# Designing an antibody Fv against a NIPSNAP domain-containing protein

The target is a NIPSNAP domain-containing protein from Bacteroidota: MYLFVELWKPKQAWLDLSTAERAAYFEPLGPVIGGLVEQGLEIIGWSINDAVTDMRGDYTYIGAYRMPNLEFAETFEKMVRSVGWYDYFEQINARGPLMAPPDVLGHSIGL

The starting Fv, numbered sequentially along each chain, is: VH: QVQLQQSGADLVRPGASVKLSCTASGFTYTDKYIHWVKQRPEQGLEWIGRIYLETGATKYAPKFQDKATLTADTSSNTAYLQLSSLTSEDTAVYYCGRGRLPSSWGQGTTLTVSS VL: DIVMTQSQKLMSTSVGDRVSITCKASQIVKHYVAWYQQKPGQSPKPLIYLAEFRYTGVPDRFTGSGSGTDFTLTINNVQSDDLADYFCLQFLRTPWTFGAGTKLELK

Backbone model:
């Protein structure tokens, strides 16, 4: 089981689109996401990043997922590129095996 | 596992209306869309439209906007396809499919319009 | 409406062969193509979504490729169980439209 987090914000190319063009871009993405869910994607949630929070990352949107394995995570990354996402959005990703908190802290201790 | 059970075969006269049903079982939070597809032997598959079971929101192919009415009963997770002013062109097998992109399909309902 | 054209209505093959089924869109549909299999008397079954991604349970011998307007479903090492009709679907824009289908049969 993998944990995957993405944070994104619009580029100027997105801001230059009309509202109708933005809606048309998103319309076919519903089926894509639905296909991923049928294949094992678990959407923990999406959110709009609060404007005021301590140590704020400079991104507008948050997506968090659980995924079956590394191969699925790599497939997800490929799909994000294939739909042209990065023409419109700046994004950072973080992913790794889902671990219990003591195991993560133990790793940090042993550095 | 989601299963879709469609209503049985129907024989109707021209000019009548018919209401076909599709009942989903084995819920998931993400798969409340039901699509309807018409199949004739020489015409292939035609997308009629979709309905979101939870809200009743619909989208139709323009070809079917005056022929088909999609409705839903959320308490029974049942979608309905009503076809009006039936003609011989409406003789077909009608499938329902679940998901944002239909992945689970019902067994099909054969509609025969004959005088 | 976007027309999806499958130029070959019938393809004859032998077990173990490699076959390629093509689908051409009348307008650019990017990667928004799915493939379905249908056997006689059965409902369609999904094979491929977003041009190249297999649904769970679909054997590796099925591969999808293409983008823009030209799409291909390739079946490697054809089995007798693969004899069916195959349909492409575009889902970029409503109304969603299917190709007319390609029937795969034994020689």
């Amino acid at each position: 089981m993998y944990l995957f987090v993405e944070l994104w914000k619009p580029k100027q190319a997105w801001l230059d689109l009309s509202t109708a063009e933005r809606a048309a871009y998103f319309e076919p993405l519903g089926p894509v996401i639905g296909g991923l869910v049928e294949q094992g994607l678990e959407i923990i949630g999406w959110s709009i990043n609060d404007a005021v929070t301590d140590m704020r990352g400079d991104y507008t949107y948050i997506g968090a997922y659980r995924m079956p394995n590394l191969e699925f995570a790599e497939t997800f990354e490929k799909m994000v590129r294939s739909v042209g996402w990065y023409d419109y959005f700046e994004q950072i990703n973080a992913r790794g095996p889902l671990m219990a908190p003591p195991d993560v802290l133990g790793h940090s201790i042993g550095l | 596992q989601v299963q879709l059970q469609q209503s049985g075969a129907d024989l109707v006269r021209p000019g009548a209306s018919v209401k076909l049903s599709c009942t989903a079982s084995g819920f998931t939070y993400t798969d409340k869309y039901i699509h309807w597809v018409k199949q004739r032997p020489e015409q292939g598959l035609e997308w009629i439209g979709r309905i979101y079971l939870e809200t009743g929101a619909t989208k139709y192919a323009p070809k079917f906007q005056d022929k088909a009415t999609l409705t839903a009963d959320t308490s029974s997770n049942t979608a309905y396809l009503q076809l009006s002013s039936l003609t011989s062109e409406d003789t077909a097998v009608y499938y329902c499919g679940r998901g944002r992109l239909p992945s689970s399909w019902g067994q099909g309902t054969t509609l025969t319009v004959s005088s | 409406d976007i027309v999806m054209t499958q130029s070959q209505k019938l393809m004859s093959t032998s077990v173990g062969d490699r076959v390629s089924i093509t689908c051409k869109a009348s307008q650019i549909v990017k990667h928004y193509v799915a493939w379905y299999q249908q056997k006689p008397g059965q409902s369609p079954k999904p094979l491929i979504y977003l041009a190249e991604f297999r649904y769970t349970g679909v054997p590796d011998r099925f591969t999808g490729s293409g983008s823009g307007t030209d799409f291909t479903l390739t079946i490697n090492n054809v089995q007798s169980d693969d004899l069916a009709d195959y349909f492409c679907l575009q889902f970029l824009r409503t109304p969603w439209t299917f190709g007319a289908g390609t029937k795969l049969e034994l020689k």

All structures and binding effects described here are predicted by computation; none has been measured.

## The VL loops and the target helices

Trial 1 mutates VH Asp31 to Leu in CDR-H1 and VL Tyr55 to Leu in CDR-L2. The aspartate lies near the like charge of target Glu38, while the tyrosine grazes target Glu38 and Gln39. The modelled interaction gets much weaker, and no reliable binding pose emerges. Removing a repulsion ought to help, so one of the original residues may be supporting its loop.

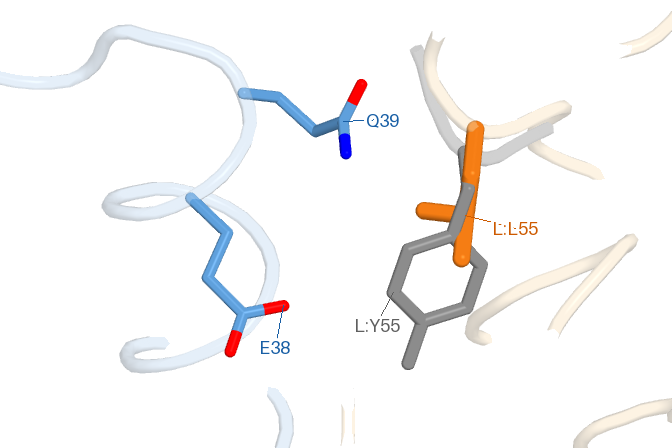
VL Tyr55 to Leu is overlaid on the earlier pose beside target Glu38 and Gln39, with the old side chain gray, the new one orange and target residues blue. Each close-up shows one of several predicted models, with close polar atoms joined by dashes; a bond that most other predictions lack is treated as absent in the text.

Trial 2 changes VL Leu50 to Ile and VL Glu52 to Trp, both in CDR-L2. Leu50 rests against target Val32, Met79 and Val83, whereas Glu52 has no lasting contact. The result is a large predicted loss, with the Fv's placement uncertain. Isoleucine's branch near the backbone may fit this hydrophobic patch badly, or the bulky tryptophan may disturb the loop.

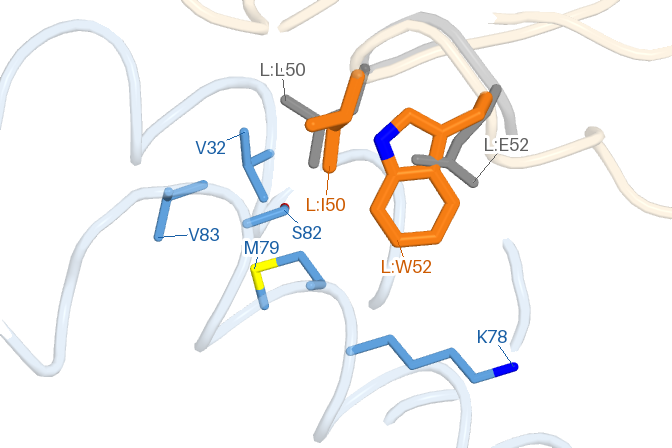
VL Leu50 to Ile and Glu52 to Trp appear with target Val32, Lys78, Met79, Ser82 and Val83.

In trial 3, VL Glu52 to Gly accompanies VL Leu92 to Val, at a CDR-L3 position touching target Pro28. This variant is a far poorer predicted binder and has no dependable pose. Glycine could loosen CDR-L2, and valine could fall short of the proline.

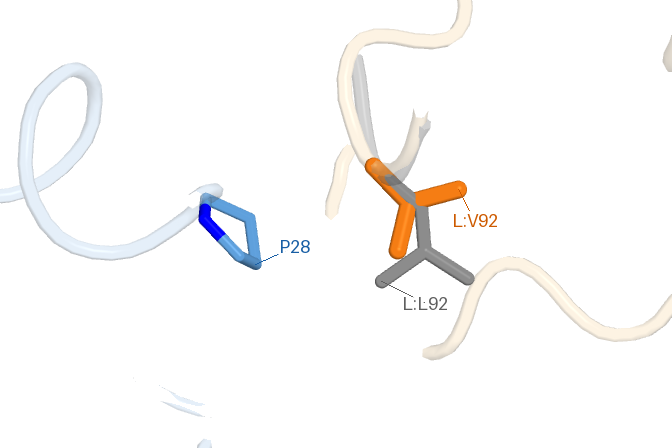
VL Leu92 to Val is overlaid on the earlier pose near target Pro28.

## CDR-H3 and the VL aromatics

Trial 4 mutates VH Arg100 to Asp in CDR-H3, where the arginine lies against target Gly30 and Pro31. The modelled interface improves, and this variant replaces the starting design as the incumbent, the best design so far and the basis for further mutations. Aspartate keeps those contacts and adds target Gly34, while VH Asp31 no longer sits close to target Glu38. A shorter side chain probably fits better against this flat, glycine-rich stretch.

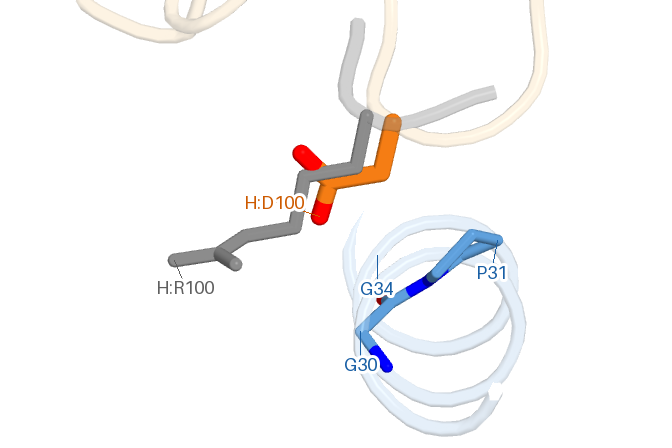
VH Arg100 to Asp is shown with target Gly30, Pro31 and Gly34.

Trial 5 changes VL Phe91 to Trp, enlarging a CDR-L3 ring that meets target Pro31 and Val32. Predicted binding is essentially unchanged, so the incumbent stays. Tryptophan contacts target Pro28 and Pro31 and hydrogen-bonds to the Pro28 backbone. However, the Val32 contact disappears, as do the hydrogen bonds from VL Thr56 to target Gln39, so gains and losses plausibly cancel.

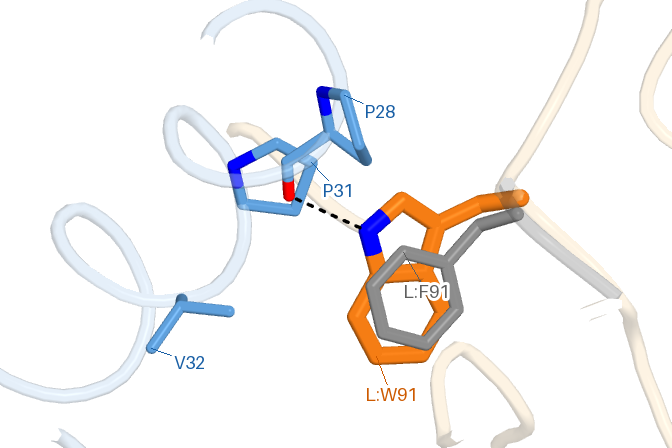
VL Phe91 to Trp is shown with target Pro28, Pro31 and Val32.

Trial 6 pairs VL Phe53 to Lys with VL Thr94 to Phe. Phe53, in CDR-L2, covers target Thr75, Lys78 and Met79; Thr94, in CDR-L3, only brushes target Glu27. The modelled interface deteriorates sharply, leaving no well-defined pose. Replacing a ring with a positive charge beside target Lys78 is a likely cost, although the new phenylalanine may contribute.

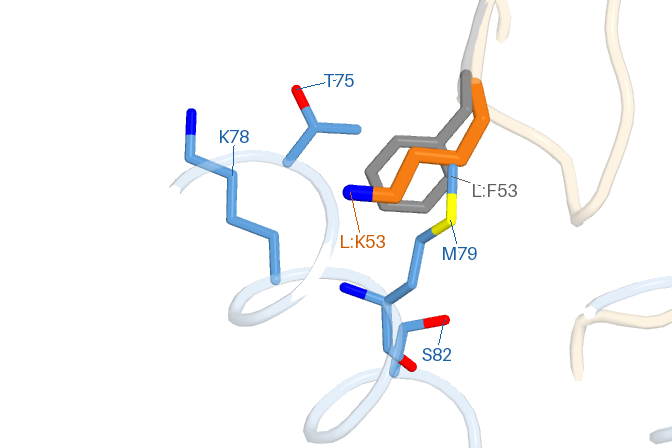
VL Phe53 to Lys is overlaid on the earlier pose with target Thr75, Lys78, Met79 and Ser82.

Trial 7 mutates VL Tyr32 to Ile and VL Leu92 to Phe. The CDR-L1 tyrosine nestles against target Pro28, Leu29 and Val83, while the leucine now only skims Pro28. The pair is predicted to diminish binding greatly. The complex is too uncertain to supply new contacts, but isoleucine may be unable to span the surface that the ring covers.

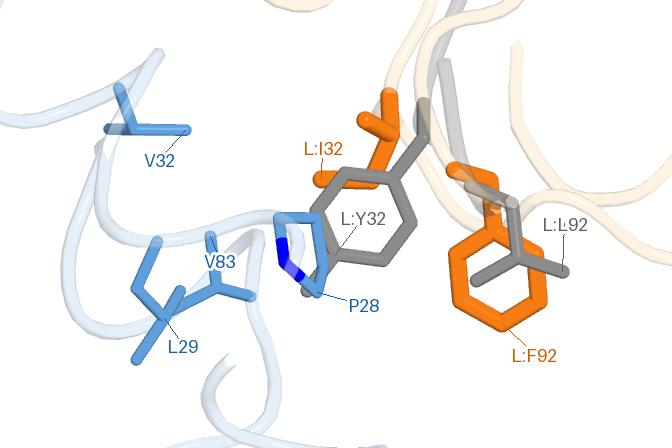
VL Tyr32 to Ile and Leu92 to Phe appear with target Pro28, Leu29, Val32 and Val83.

Trial 8 combines VH Asp100 to Phe, facing target Gly30, Pro31 and Gly34, with VL Tyr32 to His, facing target Pro28, Leu29 and Val83. A large predicted loss follows, and the Fv cannot be placed reliably. Phenylalanine may crowd the target helix, while histidine offers the hydrophobic patch a smaller, more polar ring.

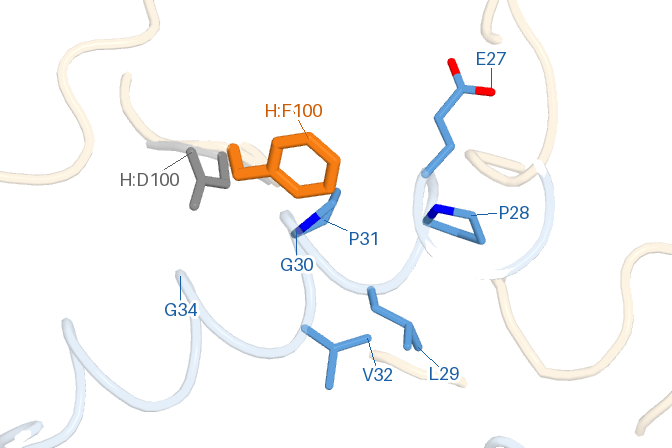
VH Asp100 to Phe is overlaid on the earlier pose with target Glu27 through Val32 and Gly34.

Trial 9 changes VH Asp100 to Glu and VL Phe91 to Tyr. Both original residues touch target Pro31, with the aspartate also reaching Gly30 and Gly34 and the phenylalanine Val32. The modelled interaction gets weaker. The Gly34 and Val32 contacts at these positions vanish, and target Gln39 hydrogen-bonds to the VL Arg54 backbone instead of VL Thr56. Either enlargement could be nudging the Fv out of its close fit.

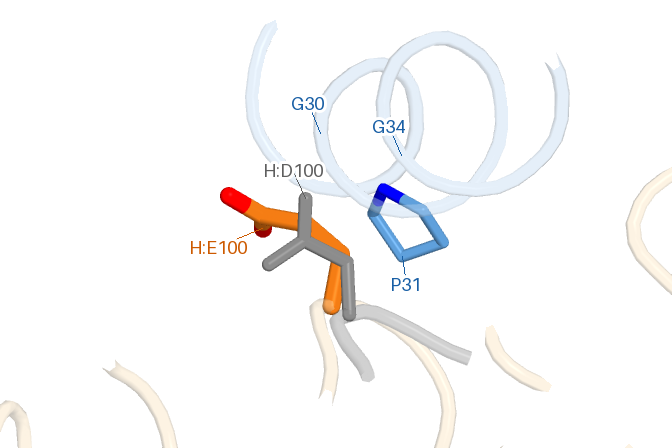
VH Asp100 to Glu is shown with target Gly30, Pro31 and Gly34.

Trial 10 mutates VH Leu101 to Tyr, at another CDR-H3 position resting on target Pro31. The variant is a poorer predicted binder. Yet tyrosine retains Pro31 and reaches target Gly35, VH Ser104 gains a hydrogen bond to target Glu38, and VL Tyr55 and Thr56 settle against target Gln39. These contacts do not explain the loss.

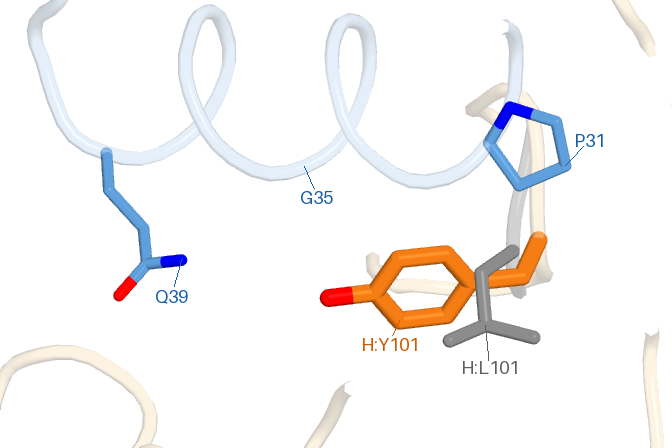
VH Leu101 to Tyr appears with target Pro31, Gly35 and Gln39.

## CDR-L1, CDR-L2 and the surface around target Val83

Trial 11 changes only VL Tyr32 to Lys, replacing the ring that meets target Pro28, Leu29 and Val83. The modelled interaction becomes far weaker, with no trustworthy pose. Here the loss can be assigned to this position alone. A flexible, charged side chain is probably a poor substitute for a broad ring on a nonpolar surface.

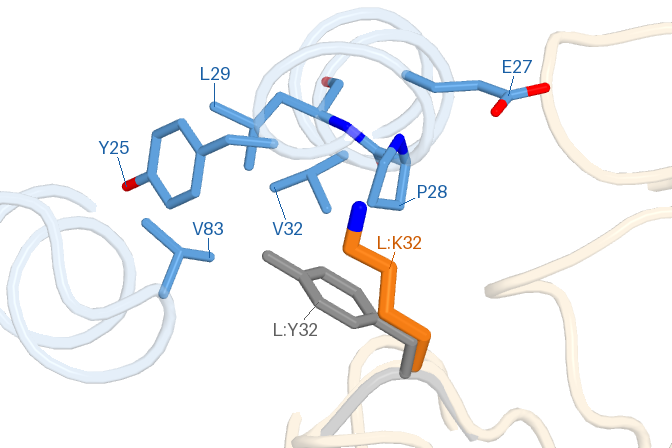
VL Tyr32 to Lys is overlaid on the earlier pose among target residues including Pro28, Leu29, Val32 and Val83.

Trial 12 mutates VH Glu54 to Lys and VL His31 to Lys. The CDR-H2 glutamate has no persistent target contact, and the CDR-L1 histidine hydrogen-bonds to the backbone of target Ser82. The pair brings a predicted gain and joins VH Asp100 in the incumbent. VL Lys31 leans against Ser82, VH Lys54 still lacks a steady partner, and VH Asp100 loses touch with target Gly30. The contacts offer no clear explanation, though added positive charge might complement the site's glutamates at a distance.

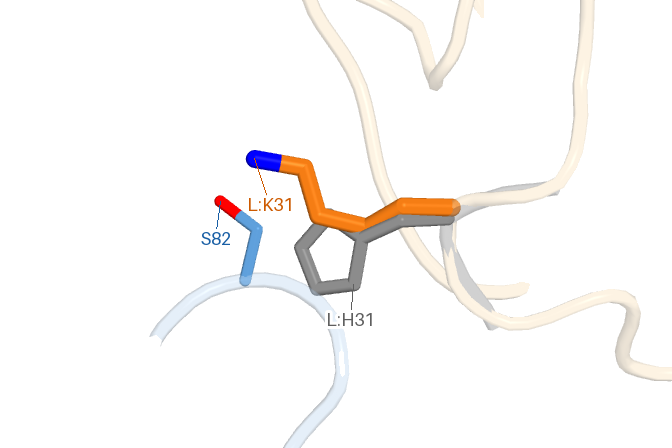
VL His31 to Lys is shown beside target Ser82.

Trial 13 changes VL Phe53 to Met, over target Thr75, Lys78 and Met79. The modelled interface deteriorates severely. Methionine keeps only Thr75, VL Tyr49 parts from target Met79, and VL Thr56 loses its hydrogen bonds to target Gln39. Hydrophobicity alone therefore seems insufficient: the rigid ring probably both covers the helix and holds its neighbours in position.

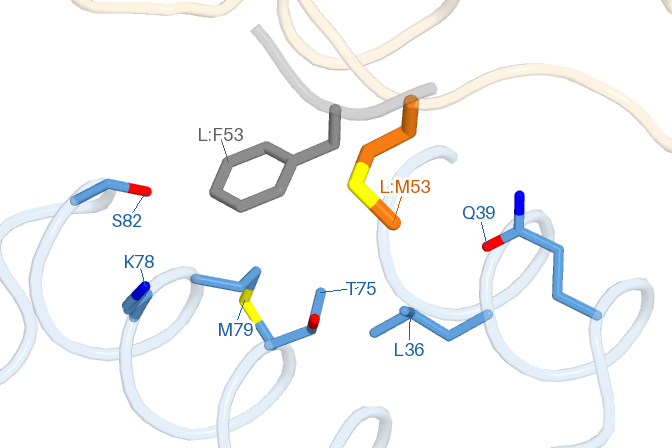
VL Phe53 to Met appears with target Leu36, Gln39, Thr75, Lys78, Met79 and Ser82.

Trial 14 couples VH Arg98 to Phe with VL Tyr32 to Thr. The CDR-H3 arginine grazes target Glu38, and the tyrosine contacts target Pro28, Leu29, Val32 and Val83. The predicted loss is large, and the binding geometry is unresolved. Threonine is probably too small for the patch, though removing a positive charge near Glu38 may also matter.

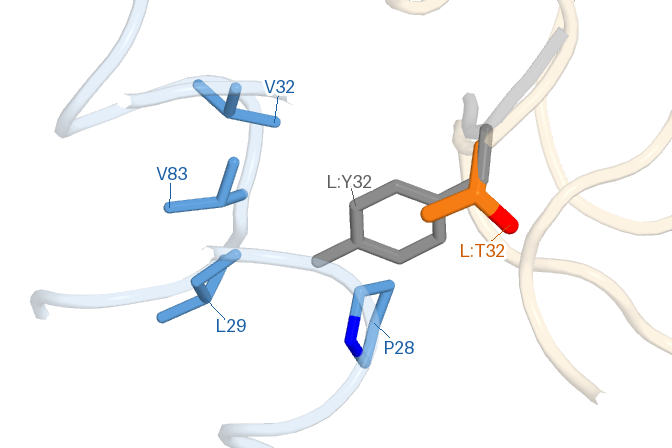
VL Tyr32 to Thr is shown with target Pro28, Leu29, Val32 and Val83.

Trial 15 mutates VL Leu50 to Tyr and VL Thr56 to Asn. The leucine sits against target Val32, Met79 and Val83, and the threonine hydrogen-bonds to target Gln39. Predicted binding holds about level, and neither mutation is kept.

Tyrosine preserves the hydrophobic contacts and adds hydrogen bonds to target Ser82 and the Val83 backbone. Asparagine bonds to the target Glu38 backbone instead of Gln39, and VH Arg50 forms a salt bridge with target Glu27. Meanwhile VL Lys31, Tyr49 and Phe53 lose contact with target Ser82, Met79 and Lys78, respectively, which may offset the additions.

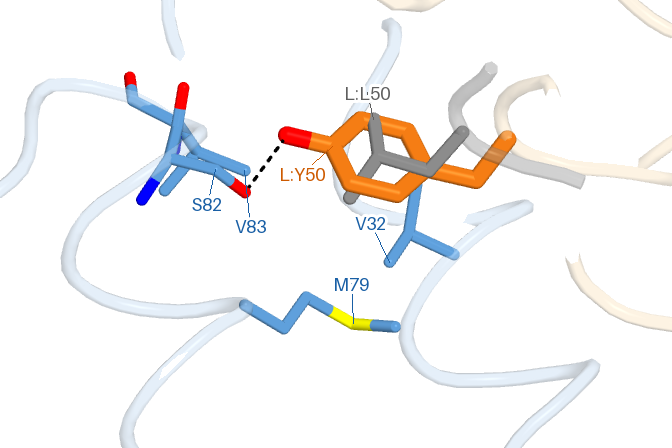
VL Leu50 to Tyr appears with target Val32, Met79, Ser82 and Val83.

## Around target Glu38 and Pro28

Trial 16 changes VH Lys32 to Tyr in CDR-H1, where the lysine lightly touches target Gly34 and Glu38. The mutation is predicted to diminish binding. Tyrosine finds no stable contact, which suggests that the lysine offers a useful attraction to Glu38 even from the rim of the interface.

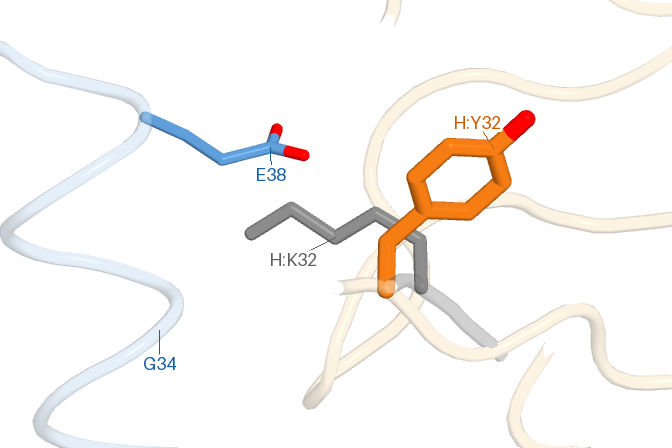
VH Lys32 to Tyr is shown with target Gly34 and Glu38.

Trial 17 mutates VH Asp100 to Gly and VL Leu92 to Tyr. The aspartate lies against target Pro31 and Gly34, while the leucine just reaches target Pro28. The modelled interaction gets stronger, and both mutations enter the incumbent.

The backbone of VH Gly100 now hydrogen-bonds to target Glu38, and VL Tyr92 rests on target Pro28. VL Arg93 gains packing and a hydrogen bond at target Ala24, bonding to its backbone, and VL Phe53 extends to target Ser82. Glycine may let CDR-H3 approach the helix more closely, and aromatic rings often pair well with proline, but the two contributions cannot be separated.

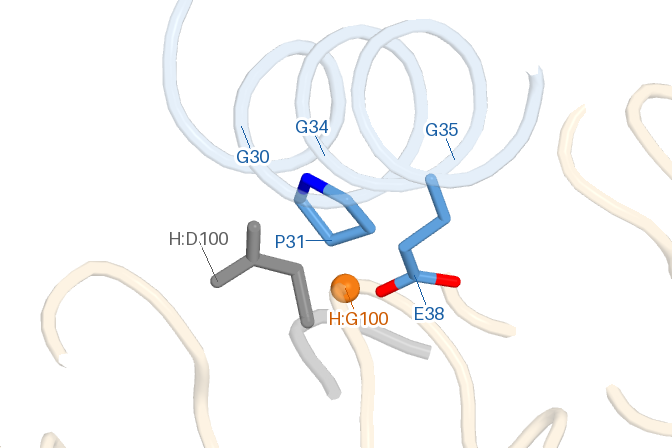
VH Asp100 to Gly appears with target Gly30, Pro31, Gly34, Gly35 and Glu38.

Trial 18 changes VH Arg98 to Lys, at the fringe of target Glu38, and VL Tyr32 to Asp, against target Pro28, Leu29, Val32 and Val83. The variant is a much poorer predicted binder with no convincing pose, so the incumbent stands. Lysine conserves the arginine's charge, making aspartate on a hydrophobic patch the likelier cause.

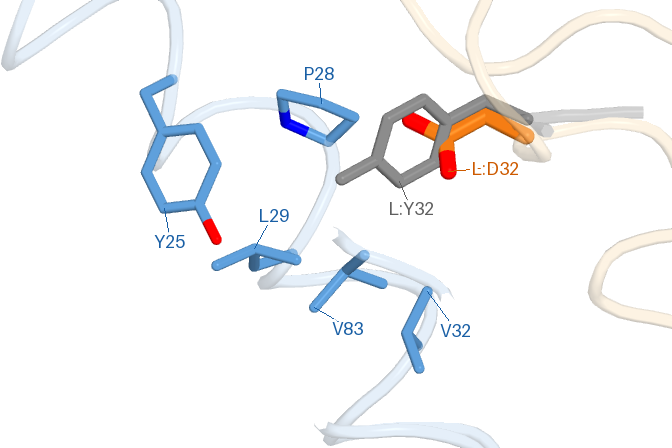
VL Tyr32 to Asp is overlaid on the earlier pose with target Tyr25, Pro28, Leu29, Val32 and Val83.

## The whole interface

The best design comes from trial 17 and is a far better predicted binder than the start. It carries VH Glu54 to Lys, VH Arg100 to Gly (by way of Asp), VL His31 to Lys and VL Leu92 to Tyr.

Its sequences are: VH: QVQLQQSGADLVRPGASVKLSCTASGFTYTDKYIHWVKQRPEQGLEWIGRIYLKTGATKYAPKFQDKATLTADTSSNTAYLQLSSLTSEDTAVYYCGRGGLPSSWGQGTTLTVSS VL: DIVMTQSQKLMSTSVGDRVSITCKASQIVKKYVAWYQQKPGQSPKPLIYLAEFRYTGVPDRFTGSGSGTDFTLTINNVQSDDLADYFCLQFYRTPWTFGAGTKLELK

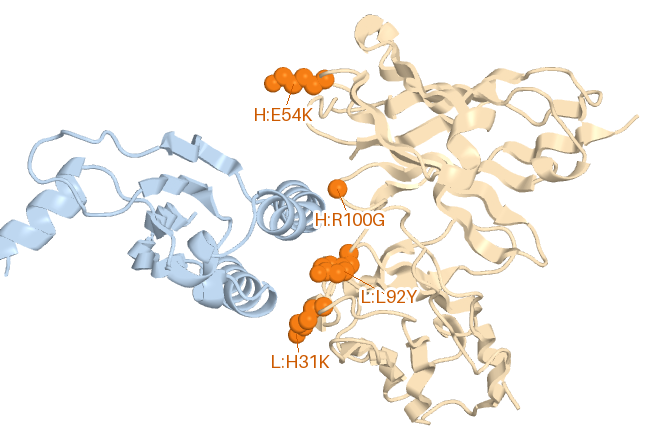
The final complex shows the target in pale blue and the binder in pale orange, with side chains that differ from the start as orange spheres.

The predictions favor broad aromatic and hydrophobic coverage of the target helices, supplied mostly by VL. VL Tyr32 spans target Pro28, Leu29, Val32 and Val83, and VL Phe53 covers target Thr75, Lys78, Met79 and Ser82. Between them, VL Leu50 meets target Val32, Met79 and Val83. VL Phe91, VL Trp96 and VH Leu101 gather around target Pro31, while VL Tyr92 adds a ring against target Pro28.

Along the target's glycine-rich stretch, they favor a small residue at VH position 100. Polar partners complete the interface: VH Lys32, VH Ser103 and the VH Gly100 backbone engage target Glu38, VL Tyr49 and Thr56 hydrogen-bond to target Gln39, and VL Lys31 bonds to target Ser82. The two added lysines are supported only as a pair, as are VH Gly100 and VL Tyr92.

The predictions argue most strongly against replacing VL Tyr32 or Phe53 with charged or smaller side chains. They also disfavor tyrosine at VH positions 32 and 101 and, less certainly, bulk at VH position 100. Larger rings at VL positions 50 and 91 bring no net benefit in the variants tried, so a new contact should always be weighed against those it displaces.